# Designing a minibinder for a Desulfocurvibacter response regulator

The target was a response regulator from Desulfocurvibacter africanus containing CheY-like receiver and winged-helix DNA-binding domains; the sequence may cover only one domain.

Target sequence: MSDKPVCFVIEDEPIYVAIITEVLEKMNYQTVAAHSEKEAMSLLPRIDPALIVVDMHLHGRPRGLEIIRIIRGRSKRLGSVPIIGVSAADLCDLRPAGGNAEMNAFVSKLHLVQGLAEAVQKVA

Starting binder: SRERLEAAVRELFRKLMESPNKAETFDEIKDELKSAIEEFLEEEEEEDDDDFDFGSEEYRRRVAQLAYNVFAEMAQQ

The predicted pose of the binder on its target:
């Protein structure tokens, strides 16, 4: 049994799961990865994440914000868990507007390694 | 398979991330990385043809290119 905090990673592309996982594990997280929205909803009741990383696009669809809203609605604890959104070079700006706290940080995949590490330091 | 690709990319990325000479390490691993990405693109298209129209293939190639660029940028640190 690990006493490391759990990060829940929601990312459909295995290449990005690999990179995100290595960054987070270097920062002393253990990771649980979901490669689809369906898998994420199946796994979420069985884990107690201290941090969540969500790709803003899954299978090319802009599902990240809706997934975050669903997660936040599951419980009071998940309503306040740090959530980091990640996105490829932006076809639209998915960062929170007007101070809305749906996600706590946003990271471009163009600068994924340093950007994710900085975001984790900021929100966790 | 996805699991095999993920494990392979994790190993390559960790080797690069932990390397004291990242430019040299990237030169050593980049052909292996390209091969793994190419195998993934071919394997996944065959596995789920109903969902892979032209737009889906284009999206996956963009993902592969962005992932390669993440490795390359790390190599310049």
């Amino acid at each position: 049994m690990s006493d490391k905090p759990v990060c829940f990673v929601i990312e459909d592309e295995p290449i990005y799961v690999a990179i995100i996982t290595e960054v987070l594990e270097k920062m002393n997280y253990q990771t649980v990865a979901a490669h689809s929205e369906k898998e994420a909803m199946s796994l979420l009741p069985r884990i107690d994440p201290a941090l969540i990383v969500v790709d803003m696009h899954l299978h090319g669809r802009p599902r990240g914000l809706e997934i975050i809203r669903i997660i936040r609605g599951r419980s009071k604890r998940l309503g306040s868990v740090p959530i980091i959104g990640v996105s490829a070079a932006d076809l639209c700006d998915l960062r929170p507007a007007g101070g809305n706290a749906e996600m706590n940080a946003f990271v471009s995949k163009l600068h994924l390694v340093q950007g994710l590490a900085e975001a984790v330091q900021k929100v966790a | 398979s996805r699991e095999r690709l993920e494990a392979a990319v994790r190993e390559l990325f960790r080797k690069l991330m932990e390397s004291p000479n990242k430019a040299e390490t990237f030169d050593e691993i980049k052909d292996e990385l390209k091969s793994a990405i190419e195998e993934f693109l071919e394997e996944e298209e065959e596995e789920d043809d109903d969902d892979f129209d032209f737009g889906s293939e284009e999206y996956r190639r963009r993902v592969a290119q962005l992932a390669y660029n993440v490795f390359a940028e790390m190599a310049q640190q």

All structures and binding effects described here were computed, and none was measured.

## The first helix of the binder

Under L5S, predicted binding was far worse. In helix 1, leucine had rested against target P14, whereas the serine variant could not be placed reliably on the target. A small, polar side chain probably left the proline's nonpolar ring poorly covered.

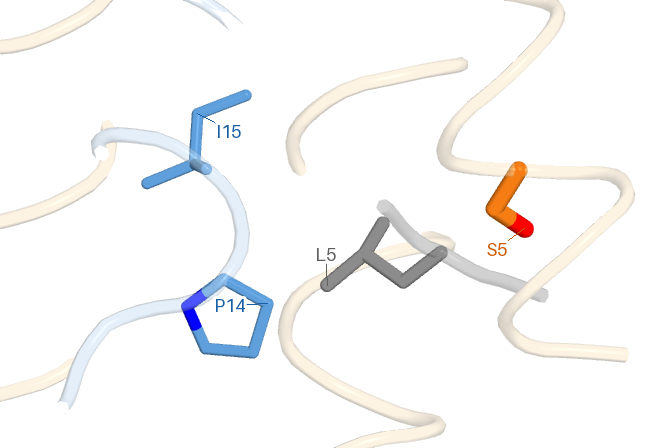
Binder L5S beside target P14 and I15, with the old side chain gray, the new one orange and target residues blue. In every panel, a dashed line is a polar contact in that particular model; only those that persist from model to model count as bonds in the text.

For V9A+M17E+A64S, the predicted verdict was a gain, and this design became the template. Alanine at 9 kept target I15 but gave up A18, while glutamate at 17 lost methionine's contact with target E22 and formed a salt bridge to K26. Position 64 made no lasting contact either way. The charge pair was a plausible contributor, but no mutation was isolated.

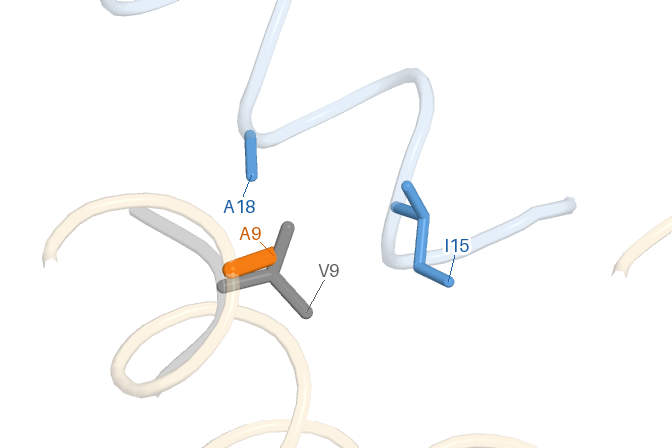
Binder V9A with target I15 and A18.

## Position 63 and the flanks of the interface

With V63E, the modelled complex seemed more tightly bound, and the mutation was carried forward. In helix 3, valine had touched target E13; glutamate instead formed a salt bridge to target K109. That attraction apparently outweighed the nearby negative charges of target E11 and D55.

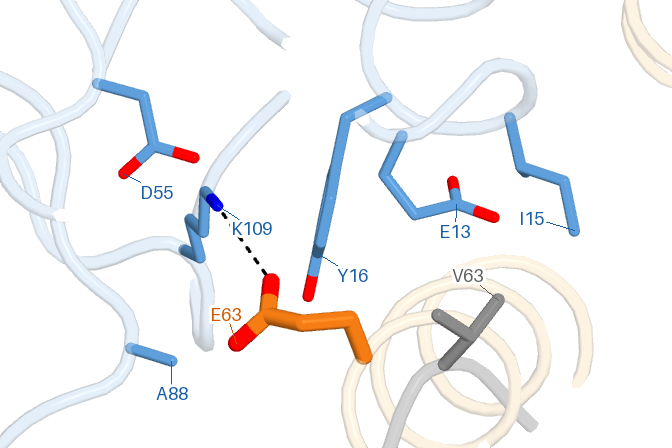
Binder V63E with target E13, Y16, D55 and K109.

The L5H+R14G+L66Y variant was predicted to bind far less strongly than the template. Histidine at 5 kept target P14 but lost I15, and glycine at 14 removed a salt bridge to target E22. Tyrosine at 66 lay against target A88 and L110, where leucine had only grazed Y16 and A88. This added contact seemingly could not offset the changes in helix 1, which glycine may also have destabilized.

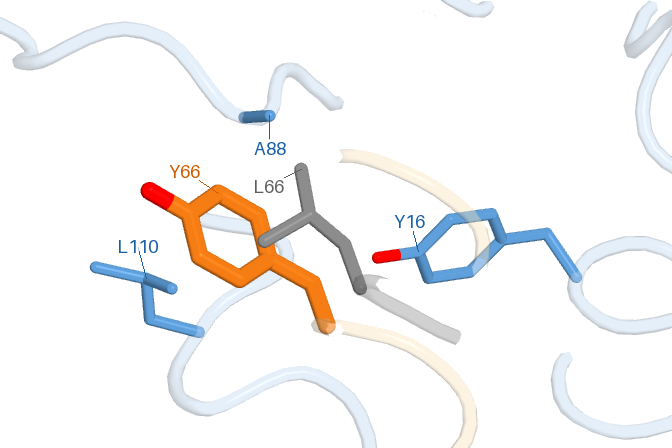
Binder L66Y with target Y16, A88 and L110.

Under R10H+F71R, computed binding was far worse. Arginine at 10 had paired with target E22 and E25, and phenylalanine at 71 had covered target I15 and I19. No dependable binding arrangement emerged, perhaps because the design both removed salt bridges and brought a charge to a hydrophobic patch.

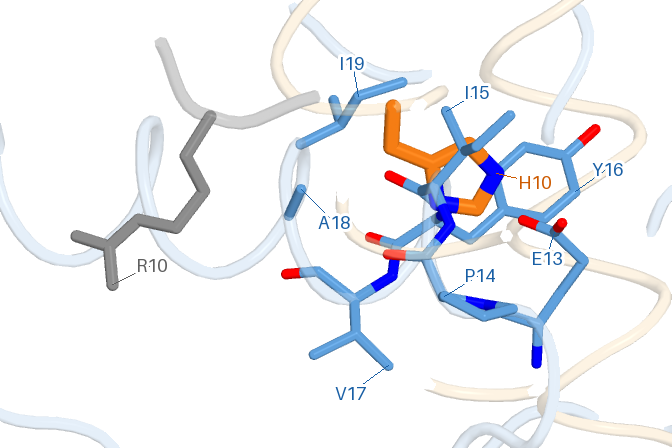
Binder R10H, with the variant laid onto the earlier design's pose, near target V17, A18 and I19.

The prediction for E6V+E63L was a loss. Valine at 6 retained target V17 and A18 and added P14, but leucine at 63 only brushed target E13 and could not pair with K109. Binder R2 also lost its hydrogen bond to the backbone of target D12. The added nonpolar contact apparently did not repay these losses.

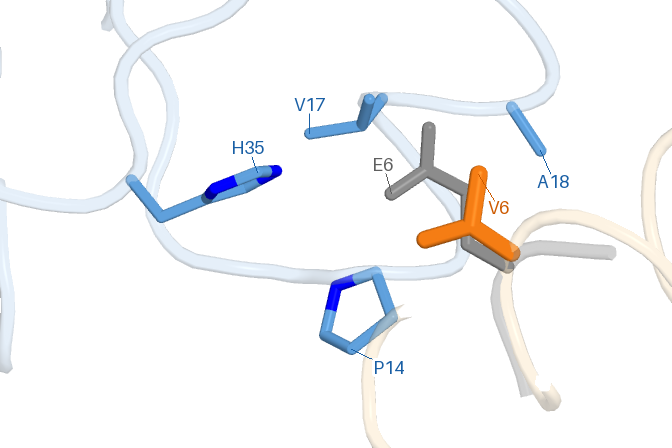
Binder E6V with target P14, V17, A18 and H35.

With A9Y+F40M+E63F, the predicted complex seemed much looser. Tyrosine at 9 and methionine at 40, in helix 2, each now touched both target P14 and I15, while binder L5 lost both, suggesting crowding. Phenylalanine at 63 lay against target E13 and gave up the bridge to K109.

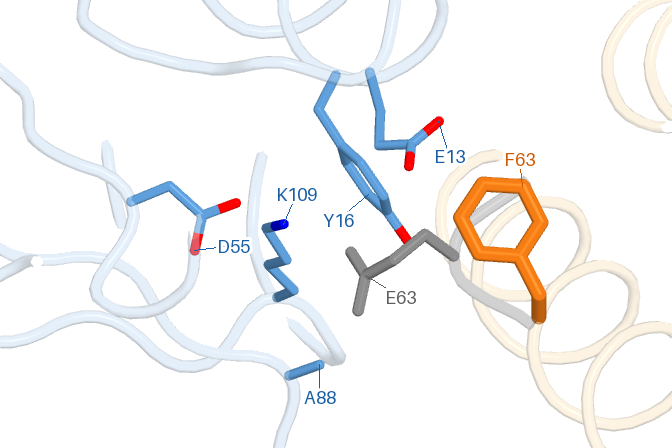
Binder E63F with target E13, Y16, D55 and K109.

## The surface around target I15 and I19

The A8K+F71Y variant was predicted to bind more strongly and became the template. Position 8 stayed clear of the target, and tyrosine at 71 kept phenylalanine's contacts with target I15 and I19. Binder M74 gained contact with target V113. Retaining an aromatic ring suited the two isoleucines, but the contacts did not reveal which mutation helped.

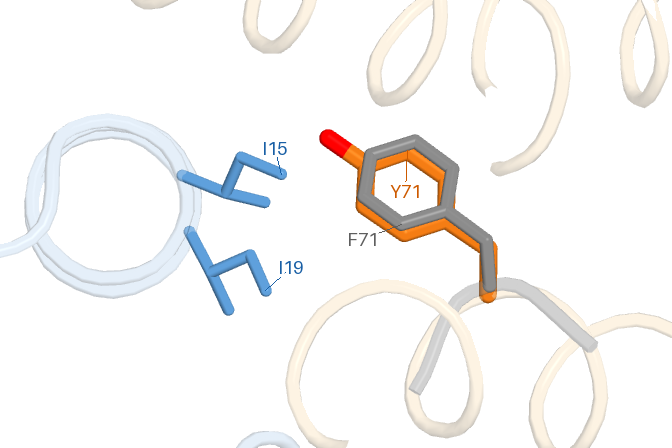
Binder F71Y with target I15 and I19.

Under A67S, predicted binding was far worse. Serine preserved alanine's contacts with target I15 and Y16, including the backbone hydrogen bond to Y16. However, binder Y71 lost target I15, and binder E63 came close to the like charges of target D12 and E13. A hydroxyl may have been costly to bury here, or may have nudged helix 3 out of position.

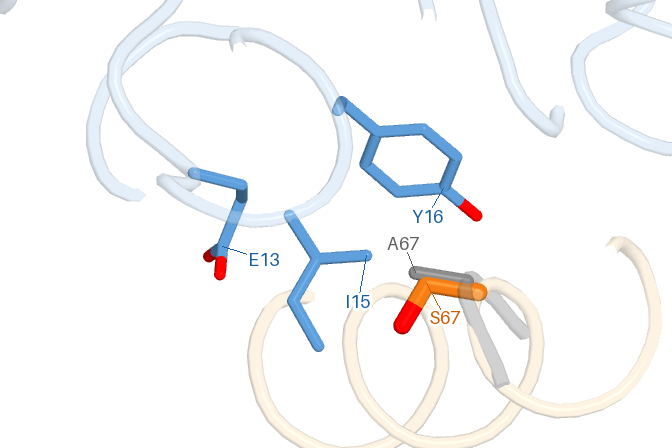
Binder A67S with target E13, I15 and Y16.

For A9V+E17A, the computed verdict was a large loss. Valine at 9 added target P14 to its I15 contact, while binder L5 lost I15. Alanine at 17 no longer reached the target, removing the salt bridge to K26. These mutations undid much of the earlier triple change, but again their effects could not be separated.

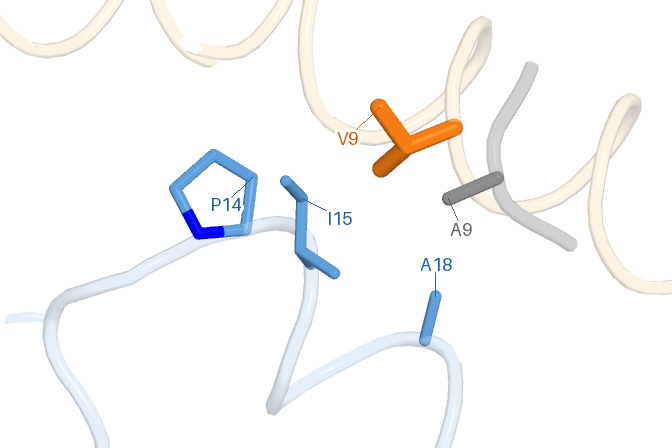
Binder A9V with target P14, I15 and A18.

With R14E+V70S+E73D, the modelled complex seemed far more loosely bound. Glutamate at 14 replaced attraction to target E22 with likely repulsion. Serine at 70 traded valine's packing against target I19 for a hydrogen bond to the backbone of K109. Position 73, already marginal, slipped from target H111 and only grazed L110. The charge reversal and lost hydrophobic contact were the likelier causes.

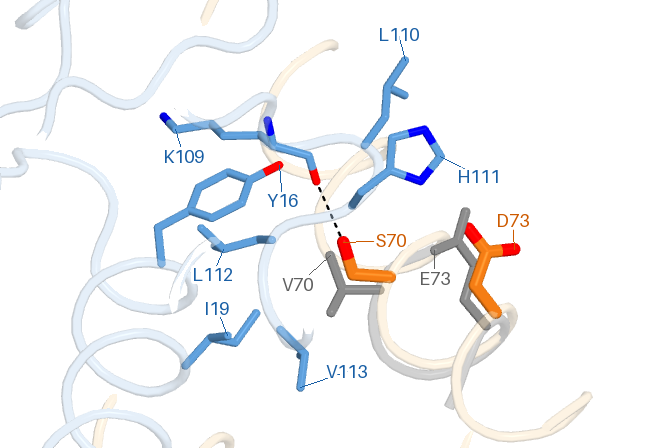
Binder V70S+E73D with target I19, K109, L110 and H111.

The F13W+R14G+E17R variant was expected to bind much less strongly than the template. Tryptophan at 13 kept phenylalanine's contacts with target I19, E22 and V113. Glycine at 14 again lost the bridge to target E22; arginine at 17 supplied another, but now faced the like charge of target K26. Moving the positive charge along the helix was apparently a poor substitute, although tryptophan's bulk could also have mattered.

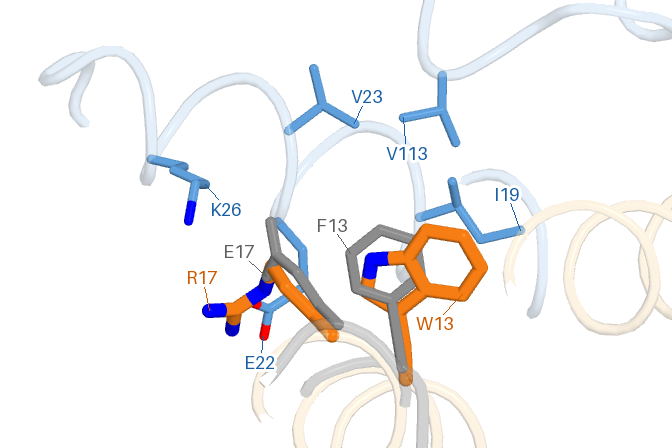
Binder F13W+E17R with target I19, E22, K26 and V113.

## The polar rim and its neighbors

Under E63L+S64H, predicted binding was essentially unaffected, and the template was kept. Leucine at 63 lost the bridge to target K109 but also escaped E11 and D55, making only light contact with E13 and I15. Histidine at 64 lost the hydrogen bond that serine had by then formed with target E13. Binder Y59 left target H59 and G60 and bonded to E13 instead, possibly compensating. The K109 bridge was therefore not indispensable.

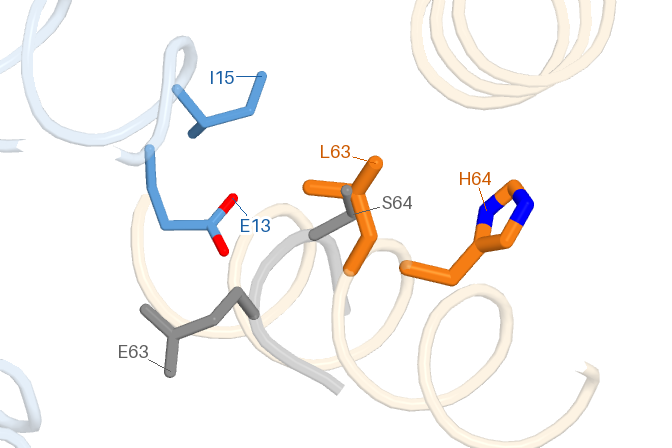
Binder E63L+S64H near target E13 and I15, with the old binder laid onto the new pose.

For L5I+Y59P, the predicted verdict was neutral, so neither mutation was retained. Isoleucine at 5 preserved leucine's contacts with target P14 and I15, consistent with a need for nonpolar bulk. Proline at 59 abandoned target H59 and G60, suggesting that this peripheral contact contributed little or was offset elsewhere.

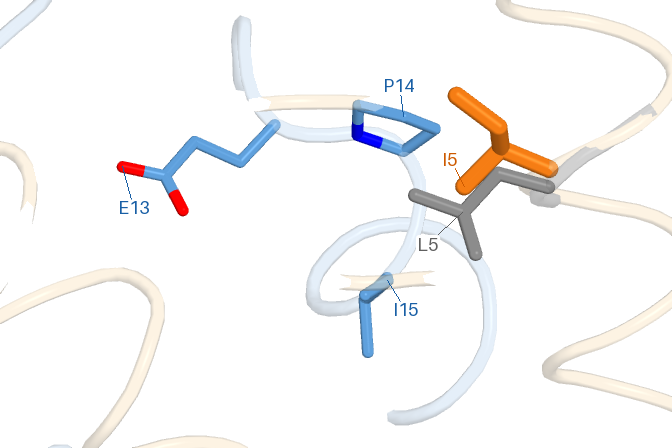
Binder L5I with target E13, P14 and I15.

With R10H alone, the computed complex seemed more loosely bound. Histidine still lay against target A18, T21 and E22, but a hydrogen bond to E22 replaced arginine's salt bridges to E22 and E25. Shorter and mostly uncharged, histidine probably served this acidic patch less well.

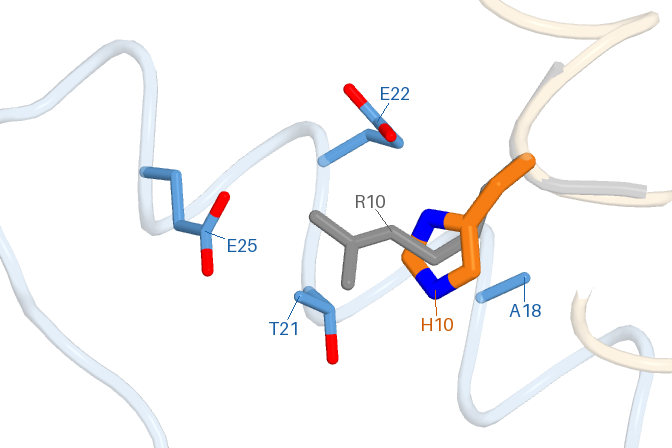
Binder R10H with target A18, T21, E22 and E25.

The F13L+E63H variant was predicted to bind far less strongly than the template. Leucine at 13 kept target I19 and E22 but no longer reached V113. Histidine at 63 touched target E13, Y16 and K109 and made a backbone hydrogen bond to Y16, but formed no salt bridge. Since another design had tolerated losing that bridge, the smaller side chain at 13 was a reasonable suspect, though unproven.

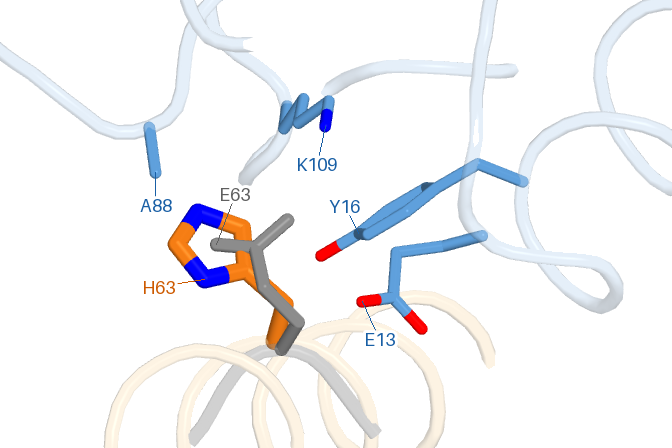
Binder E63H with target E13, Y16, A88 and K109.

Under Y59H+E63Y+A67Y, modelled binding was far worse. Histidine at 59 lost target H59 and G60, and tyrosine at 63 exchanged the K109 bridge for a hydrogen bond to target E13. Tyrosine at 67 lost all of alanine's contacts with target I15 and Y16, while binder S64 and Y71 lost E13 and I15, respectively. The large ring at 67 probably could not fit where helix 3 approached the target closely.

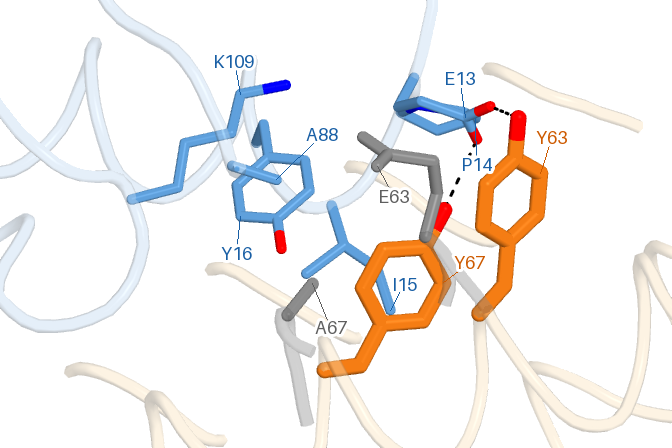
Binder E63Y+A67Y with target E13, I15, Y16 and K109.

## What the target wants from a binder

The best design carried A8K+V9A+M17E+V63E+A64S+F71Y. It was predicted to bind far better than the starting binder, with a confidently modelled interface.

Final binder: SRERLEAKARELFRKLEESPNKAETFDEIKDELKSAIEEFLEEEEEEDDDDFDFGSEEYRRRESQLAYNVYAEMAQQ

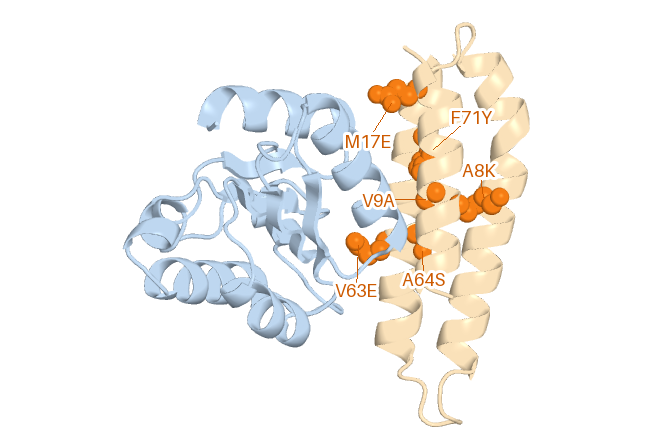
The final complex, with the target pale blue, the binder pale orange and side chains that differ from the start as orange spheres.

The predictions favored nonpolar cover for target P14, I15, I19 and V113, supplied mainly by helices 1 and 3. Binder position 5 suited leucine or isoleucine, and position 67 suited alanine, where even serine was costly. Alanine at 9, phenylalanine at 13, valine at 70 and an aromatic ring at 71 were also favored, although that evidence came from combined mutations.

Around this core, the predictions favored complementary charges: arginine at 10 for target E22 and E25, and, less certainly, arginine at 14 for E22 and glutamate at 17 for K26. Glutamate at 63, facing target K109, improved on valine but was replaceable in one combination.

The changes to avoid, according to these predictions, were small polar or charged side chains on the hydrophobic patch, extra bulk at 9 or 67, and removal or reversal of the charges along helix 1.